User: Which surface of the target does this minibinder cover? The target is a DUF5615 domain-containing protein from Aurantimonadaceae.

Target: MVPLNALLDENLAARLATALRHHGCDVLPFPKAWKGTKNGRLLARMSEDGTGCLITTDKNLTYQQTVNGEDVCVIVLPSPRFGDLEPIIANITDALRVIEAGTVISIDADGRFGVHMPKKK

Starting binder: SEEEREELRELLRIFKNNPSYRKYLSPEFEEVYRKALKVDELSEEDVREYVKVMRIYLRFARIQEAREAAQ

Predicted complex (target, then binder):
Amino acid sequence: MVPLNALLDENLAARLATALRHHGCDVLPFPKAWKGTKNGRLLARMSEDGTGCLITTDKNLTYQQTVNGEDVCVIVLPSPRFGDLEPIIANITDALRVIEAGTVISIDADGRFGVHMPKKK
Amino acid sequence: SEEEREELRELLRIFKNNPSYRKYLSPEFEEVYRKALKVDELSEEDVREYVKVMRIYLRFARIQEAREAAQ
């Protein structure tokens, strides 16, 4: 299983990137050219660039399903605050190890893992 | 394909035989599992998608189980 590189949504604490890298995750710096890019536009840019996984708190991505047409993965976290995420960092890193292209997963506050079924077209 | 349906049946058997895996999984898993049990009624496209999703759940559960066993 090949771990994906990951990009953190801009609203997530910088300490999360540090913690994930400490657990061996390949967290990329957010490109300056992409600042302010949100939602489907960000996913499209990631797909064009070959960046594998967006880590975000935007729950709306779970229903949009443009992800099915992209090679990008999405992990939805329960909170943007590092204090809320610190207890589940291992669960986040494990999710990055198992997620497959074009999937959206969520991790709840207790670290429990959910895979969202893609909408049918 | 029949091979994919048999793979889904095997994945379902694994979760049936390892009920403790559920403690690592969100409640959404139960809805997915219930729908996957209708494996013979699923279209070919749905079978492929359920196999993909159930494999992801299984890999996550096994990693979590292994980490707990190492403590």
């Amino acid at each position: 299983m090949v771990p994906l590189n990951a990009l953190l949504d801009e609203n997530l604490a910088a300490r999360l990137a540090t913690a994930l890298r400490h657990h061996g995750c390949d967290v990329l710096p957010f490109p300056k050219a992409w600042k302010g890019t949100k939602n489907g536009r960000l996913l499209a840019r990631m797909s064009e660039d070959g960046t594998g996984c967006l880590i975000t708190t935007d729950k709306n991505l779970t229903y949009q399903q443009t992800v099915n047409g992209e090679d990008v993965c999405v992990i939805v976290l329960p909170s943007p605050r590092f204090g809320d995420l610190e207890p589940i960092i291992a669960n986040i890193t494990d999710a990055l190890r198992v997620i497959e292209a074009g999937t959206v997963i969520s991790i709840d506050a207790d670290g429990r893992f959910g895979v969202h079924m893609p909408k049918k077209k | 394909s029949e091979e994919e349906r048999e793979e889904l049946r095997e994945l379902l058997r694994i979760f049936k035989n390892n009920p403790s895996y559920r403690k690592y999984l969100s409640p959404e898993f139960e809805e997915v599992y219930r729908k996957a049990l209708k494996v013979d009624e699923l279209s070919e496209e749905d079978v492929r998608e359920y196999v993909k999703v159930m494999r992801i759940y299984l890999r996550f559960a096994r990693i979590q189980e292994a980490r707990e066993a190492a403590q």

Reply: It covers a helix and the neighbouring strands near the target's C-terminus, a hydrophobic patch with a charged rim. All structures and binding effects here are computed, so they are plausible estimates and not measurements.

The binder's fourth helix does most of the covering, laying Val53, Ile56, Tyr57 and Phe60 across target Val98, Phe113, Val115 and Met117. At the rim, binder Arg59 and Arg67 form salt bridges with target Glu100 and Asp94, respectively. Binder Tyr24 and Ser26 add backbone hydrogen bonds to target Phe113. Each variant is compared with the reference, the best design so far, beginning with this one.

User: What does Ser26Asn do, in the loop before the binder's third helix?

Reply: It scores level with the reference and is not kept. Asparagine preserves the backbone bond and adds packing on target Arg112 and Phe113. Elsewhere, binder Glu28 loses its hydrogen bond to target His116, and binder Asp46 its salt bridge to target Lys120, which may offset the gain.

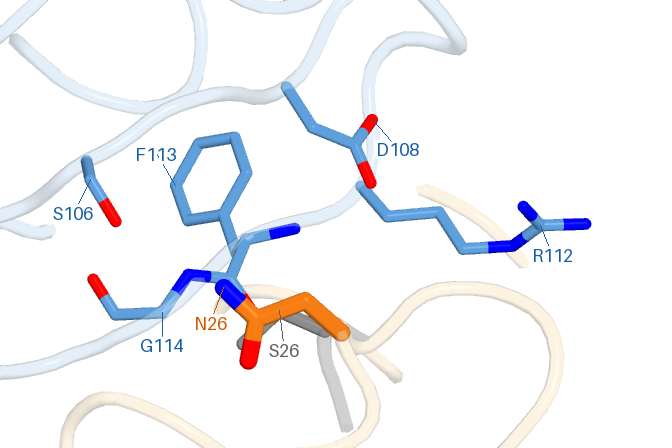
Ser26Asn near target Arg112, Phe113 and Gly114, with the old side chain gray, the new one orange and target residues blue. These views use one predicted model apiece and draw its polar contacts as dashes; the discussion ignores those that don't recur across predictions.

User: And Val53Thr with Ile63Leu, both in the fourth helix?

Reply: The pair is predicted to strengthen binding, and this variant becomes the reference. Threonine, shaped much like valine, still rests on target Val115 and Met117. Where Ile63 meets only target Asp94, leucine also reaches Arg97 and Val98, although the bond from binder Glu28 to target His116 disappears. Leucine branches farther from the backbone and may fit the target helix better, but the credit cannot be assigned to either edit alone.

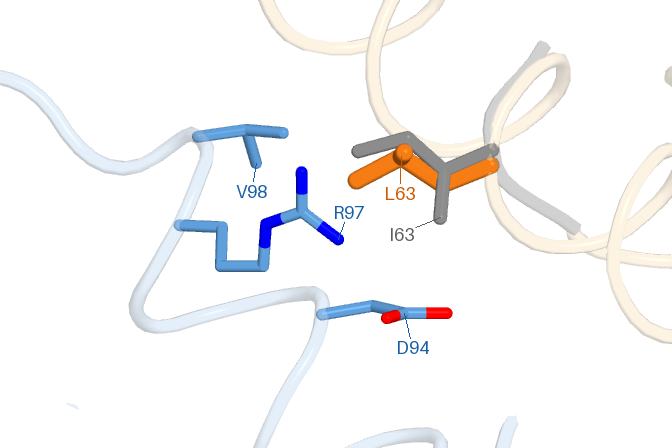
Ile63Leu beside target Asp94, Arg97 and Val98.

User: What about Tyr50Phe, in the same helix?

Reply: Predicted binding is essentially unchanged, so tyrosine stays. Either ring lies against target Met117, suggesting that the hydroxyl adds little. Binder Ser26 picks up a contact with target Arg112, to no evident benefit.

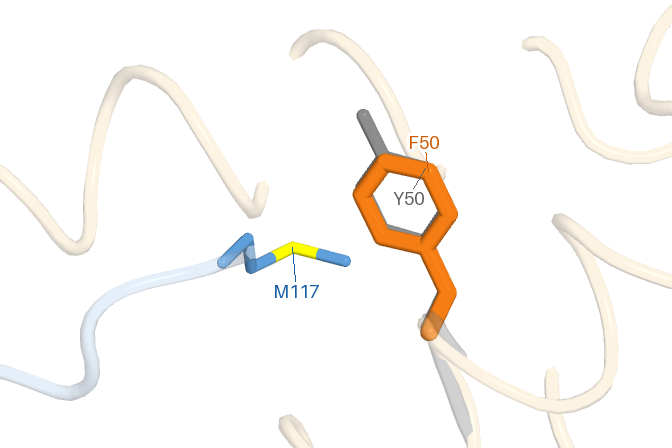
Tyr50Phe beside target Met117.

User: How about Tyr24Phe in the second helix, together with Asp46Glu in the fourth?

Reply: The variant ties with the reference, and neither edit is retained. Position 24 bonds to target Phe113 through its backbone, which phenylalanine can do equally well. Binder Asp46 touches target Lys120, whereas glutamate finds no lasting partner, so that peripheral contact seems dispensable.

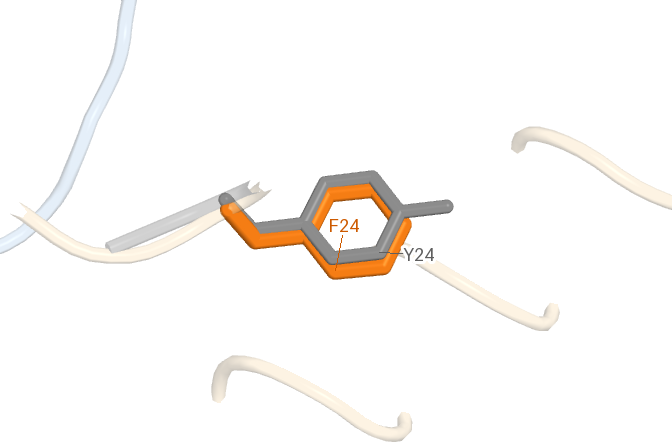
Tyr24Phe, with no target residue near enough to be drawn.

User: Back in the loop, what comes of Ser26Thr?

Reply: It is expected neither to help nor to hurt, and serine remains. Threonine holds the backbone bond and adds contacts with target Arg112, Phe113 and Gly114, while binder Arg55 gains a salt bridge to target Glu100. As with asparagine, extra contact here brings no predicted advantage.

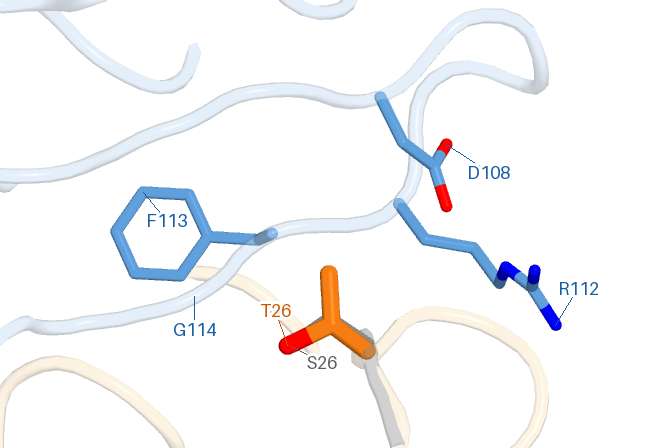
Ser26Thr with target Asp108, Arg112, Phe113 and Gly114.

User: What happens with Tyr57Ile and Arg67Ile, in the fourth helix?

Reply: The modelled interface deteriorates sharply, and both edits are dropped. Tyr57 spreads over target Phe113, Gly114 and Val115 and hydrogen-bonds to the Val115 backbone. Isoleucine keeps only the packing on Val115. Arg67 rests on target Ala90 and pairs with Asp94, albeit near the like-charged Arg97, while its replacement merely grazes Asp94.

Nearby contacts shift too. Binder Ile56 trades target Val115 for Thr103, binder Phe60 leaves target Asn91, and binder Arg55 engages target Glu100 as binder Lys52 lets go. Losing the ring, its hydrogen bond and the Asp94 salt bridge plausibly explains the fall, though each edit's share is unknown.

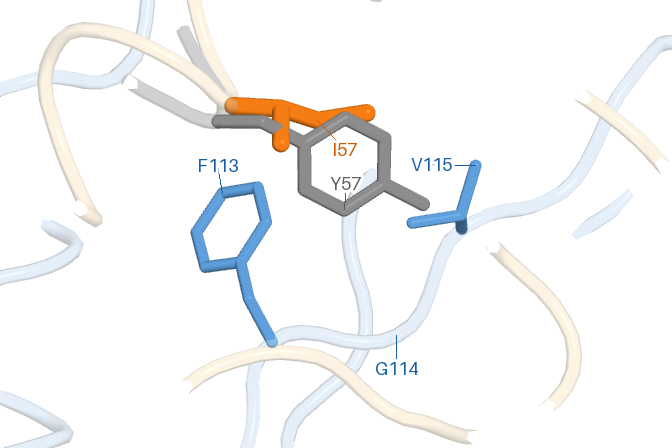
Tyr57Ile against target Phe113, Gly114 and Val115.

User: And Leu25Ala, in the binder's loop?

Reply: This scores about the same as the reference, which keeps its leucine. Both side chains only brush target Arg112 and Phe113, so there is probably little direct contact to lose. Around it, gains accompany losses: binder Ser26 engages those target residues more closely, for example, while binder Val32 and Tyr50 come off target Met117.

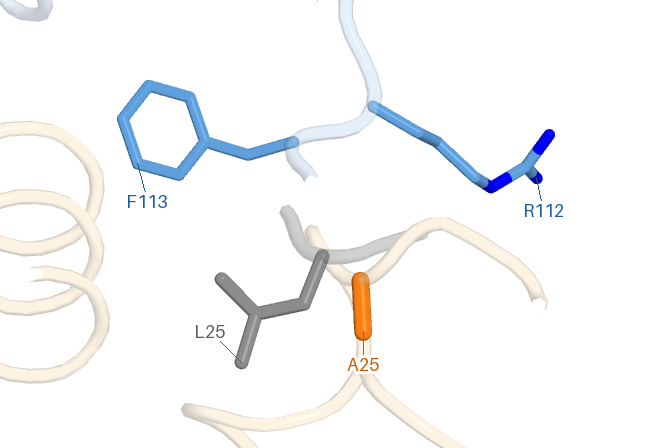
Leu25Ala near target Arg112 and Phe113.

User: What does Glu28Leu do, in the third helix?

Reply: It is expected to help, and it joins the reference. The glutamate, by now without its hydrogen bond, only skims target Gly114, Val115 and His116. Leucine settles onto Gly114 and His116. Binder Ser26 also gains target Arg112, while binder Ile56 loses target Val115. A nonpolar side chain probably covers this strand better than a carboxylate that lacks a partner and is costly to shield from water.

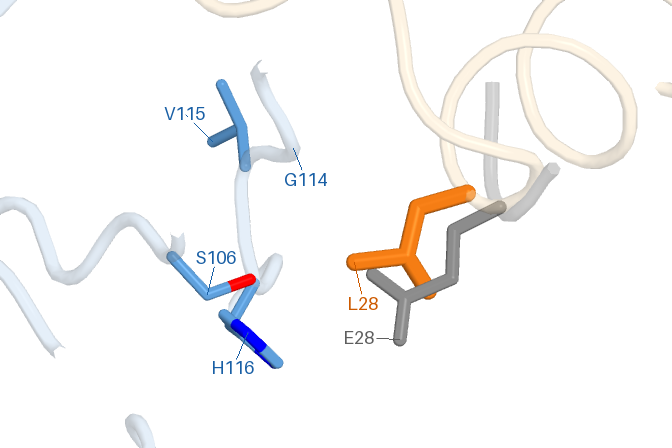
Glu28Leu beside target Gly114, Val115 and His116.

User: How does Ile56Met fare, in the middle of the fourth helix?

Reply: The modelled interface improves, so methionine is carried forward. In the reference, isoleucine contacts target Glu100 and Phe113. Methionine keeps both and extends to Ile99, Thr103 and Val115. Its longer, flexible chain seems to fill the space between the target's helix and strands more fully. Binder Phe60 also reaches target Ile107, though binder Ser26 leaves target Arg112 and binder Arg59 loses its bond to the backbone of target Val98.

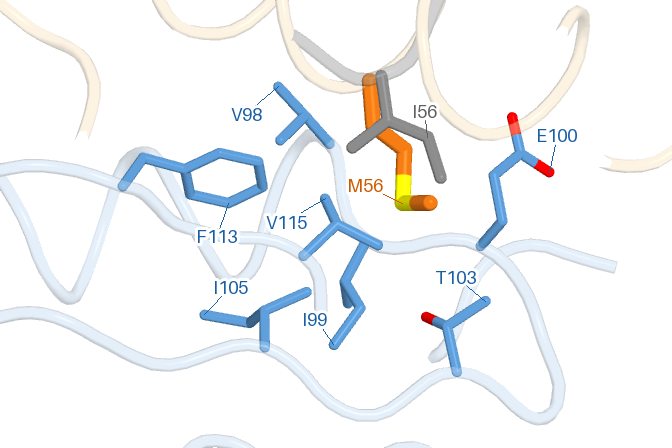
Ile56Met among target Ile99, Glu100, Thr103, Phe113 and Val115.

User: What about Tyr57Trp, next door?

Reply: That edit is predicted to weaken binding, and tyrosine stays. Tryptophan covers the same target residues, Phe113, Gly114 and Val115, but the hydrogen bond to the Val115 backbone is gone, and binder Phe60 slips off target Ile107. Isoleucine here also lacks that bond, which suggests that the site favors a ring bearing a well-placed hydroxyl. Tryptophan's bulk may contribute as well.

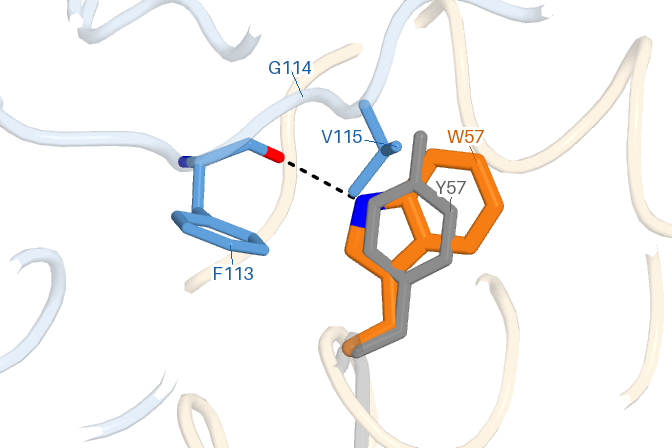
Tyr57Trp against target Phe113, Gly114 and Val115.

User: And Glu45Tyr, near the start of that helix?

Reply: It makes no appreciable difference to the prediction and is left out. Glutamate has no stable contact with the target, whereas tyrosine leans on target Lys120. That lysine lies at the target's tail, where contact may be worth little. Meanwhile, binder Glu49 loses target Met117, and binder Lys52 loses its bond to the backbone of target Ala101.

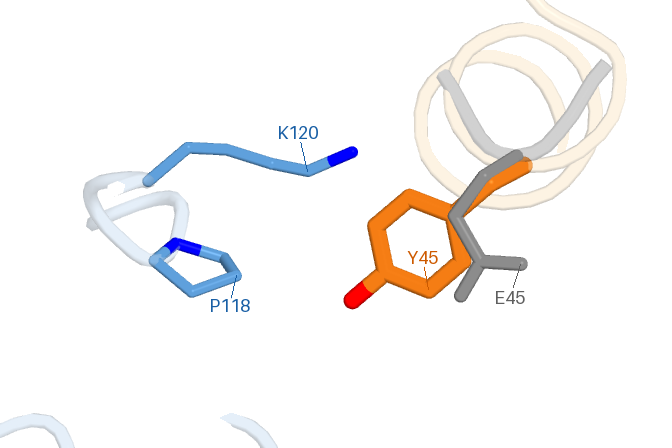
Glu45Tyr near target Pro118 and Lys120.

User: What do Glu49Ala and Phe60Leu do together, also in the fourth helix?

Reply: They score on a par with the reference and are not adopted. Position 49 switches from target Met117 to Pro118. Phe60 spans target Asn91, Asp94, Ala95, Val98, Ile107 and Phe113, of which leucine keeps Asp94, Val98 and Phe113. Its neighbours rearrange, with binder Gln64 meeting target Phe113 as binder Met56 and Tyr57 leave it. A smaller hydrophobic residue may suffice, at least in this pairing, but the contacts do not fully explain the tie.

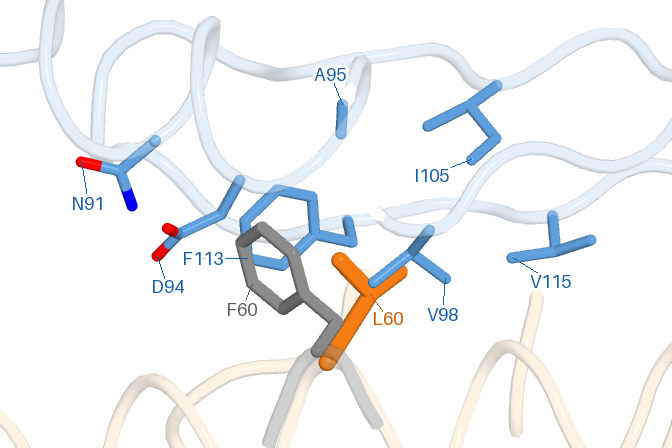
Phe60Leu among target Asn91, Asp94, Ala95, Val98 and Phe113.

User: How about Val32Met, in the third helix?

Reply: Expected binding holds steady, and valine is retained. Valine sits against target Met117, while methionine, despite its length, hardly reaches it. Binder Phe60 also loses target Ile107. Since that loss is tolerated here, it is unlikely to explain the Tyr57Trp result by itself.

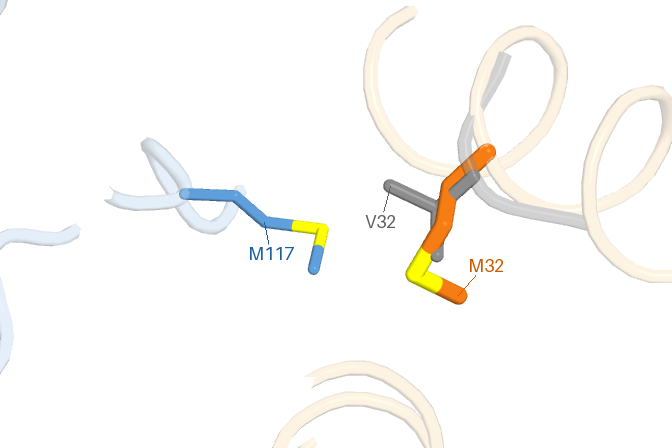
Val32Met beside target Met117.

User: What does Tyr24Phe do on its own?

Reply: The prediction is neutral, so the reference stands. The backbone bond to target Phe113 persists with either ring, consistent with this hydroxyl being unimportant. Binder Arg67 adds some packing on target Asp94.

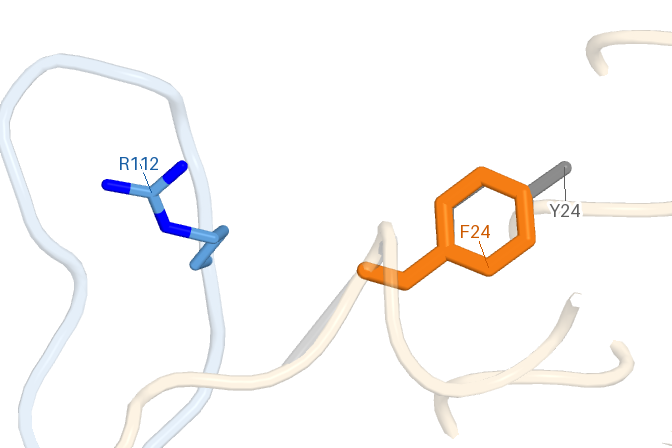
Tyr24Phe near target Arg112.

User: And Arg59Ser, in the fourth helix?

Reply: It scores neither above nor below the reference to any real degree, and arginine stays. Both residues touch target Val98, but only arginine hydrogen-bonds to the backbone of target Arg97. That bond may add little because water competes for it at the rim.

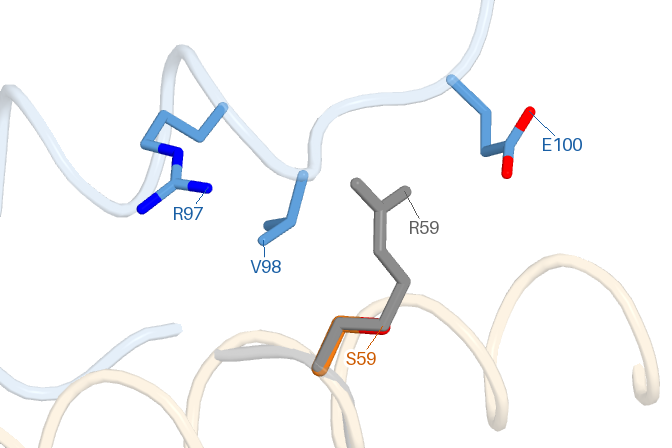
Arg59Ser with target Arg97, Val98 and Glu100.

User: What comes of Thr53Gln, in the same helix?

Reply: The modelled interface is about as good as before, so threonine remains. Threonine contacts target Val115 and Met117, and glutamine only Val115. Binder Val32 also leaves target Met117, while binder Arg67 gains packing on target Asp94. Some contact with that methionine again appears expendable.

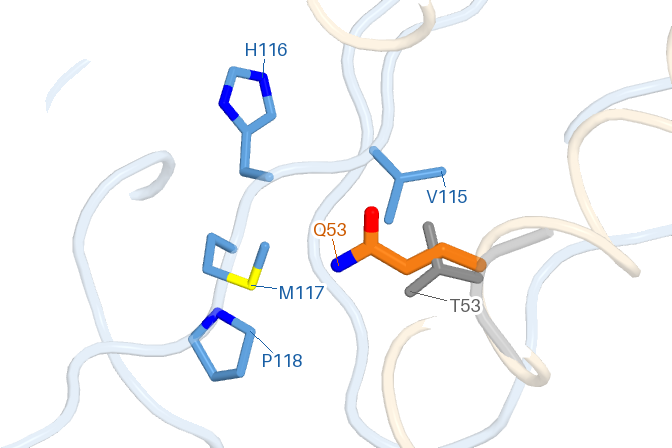
Thr53Gln near target Val115, His116, Met117 and Pro118.

User: Which design is best overall?

Reply: The one carrying Glu28Leu, Val53Thr, Ile56Met and Ile63Leu. It scores far above the starting binder, and its interface is predicted with confidence.

Final binder: SEEEREELRELLRIFKNNPSYRKYLSPLFEEVYRKALKVDELSEEDVREYVKTMRMYLRFARLQEAREAAQ

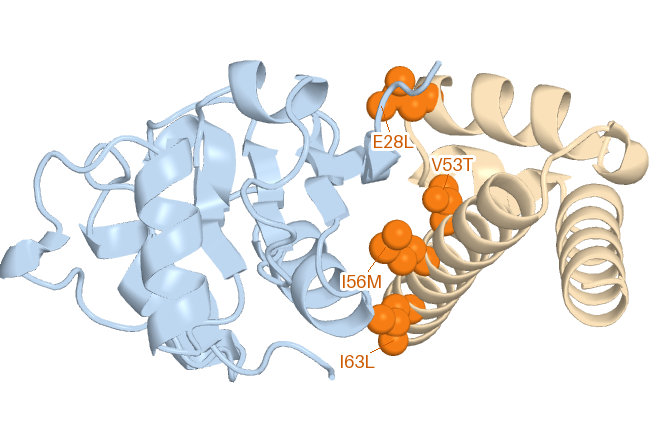
The final complex, with the target pale blue, the binder pale orange and the side chains changed from the start as orange spheres.

User: So what does this target want from a binder?

Reply: The predictions favor a helix that lays hydrophobic side chains over target Val98, Phe113 and Val115. On the binder, that means a long, flexible methionine at 56, a tyrosine at 57 that both packs and bonds to the target backbone, and phenylalanine or possibly leucine at 60. They also favor leucine over glutamate at 28, against target Gly114 and His116, and binder Leu63 together with Thr53.

The best model keeps the backbone bonds from binder positions 24 and 26 to target Phe113, and the polar contacts from binder Gln64 and Arg67 to target Asp94, though no variant isolates their value. The edits to avoid are those replacing binder Tyr57, whether with tryptophan or, most of all, with isoleucine alongside the loss of Arg67. Little is expected from the side-chain changes tried at binder positions 24 to 26, or from reaching for target Lys120.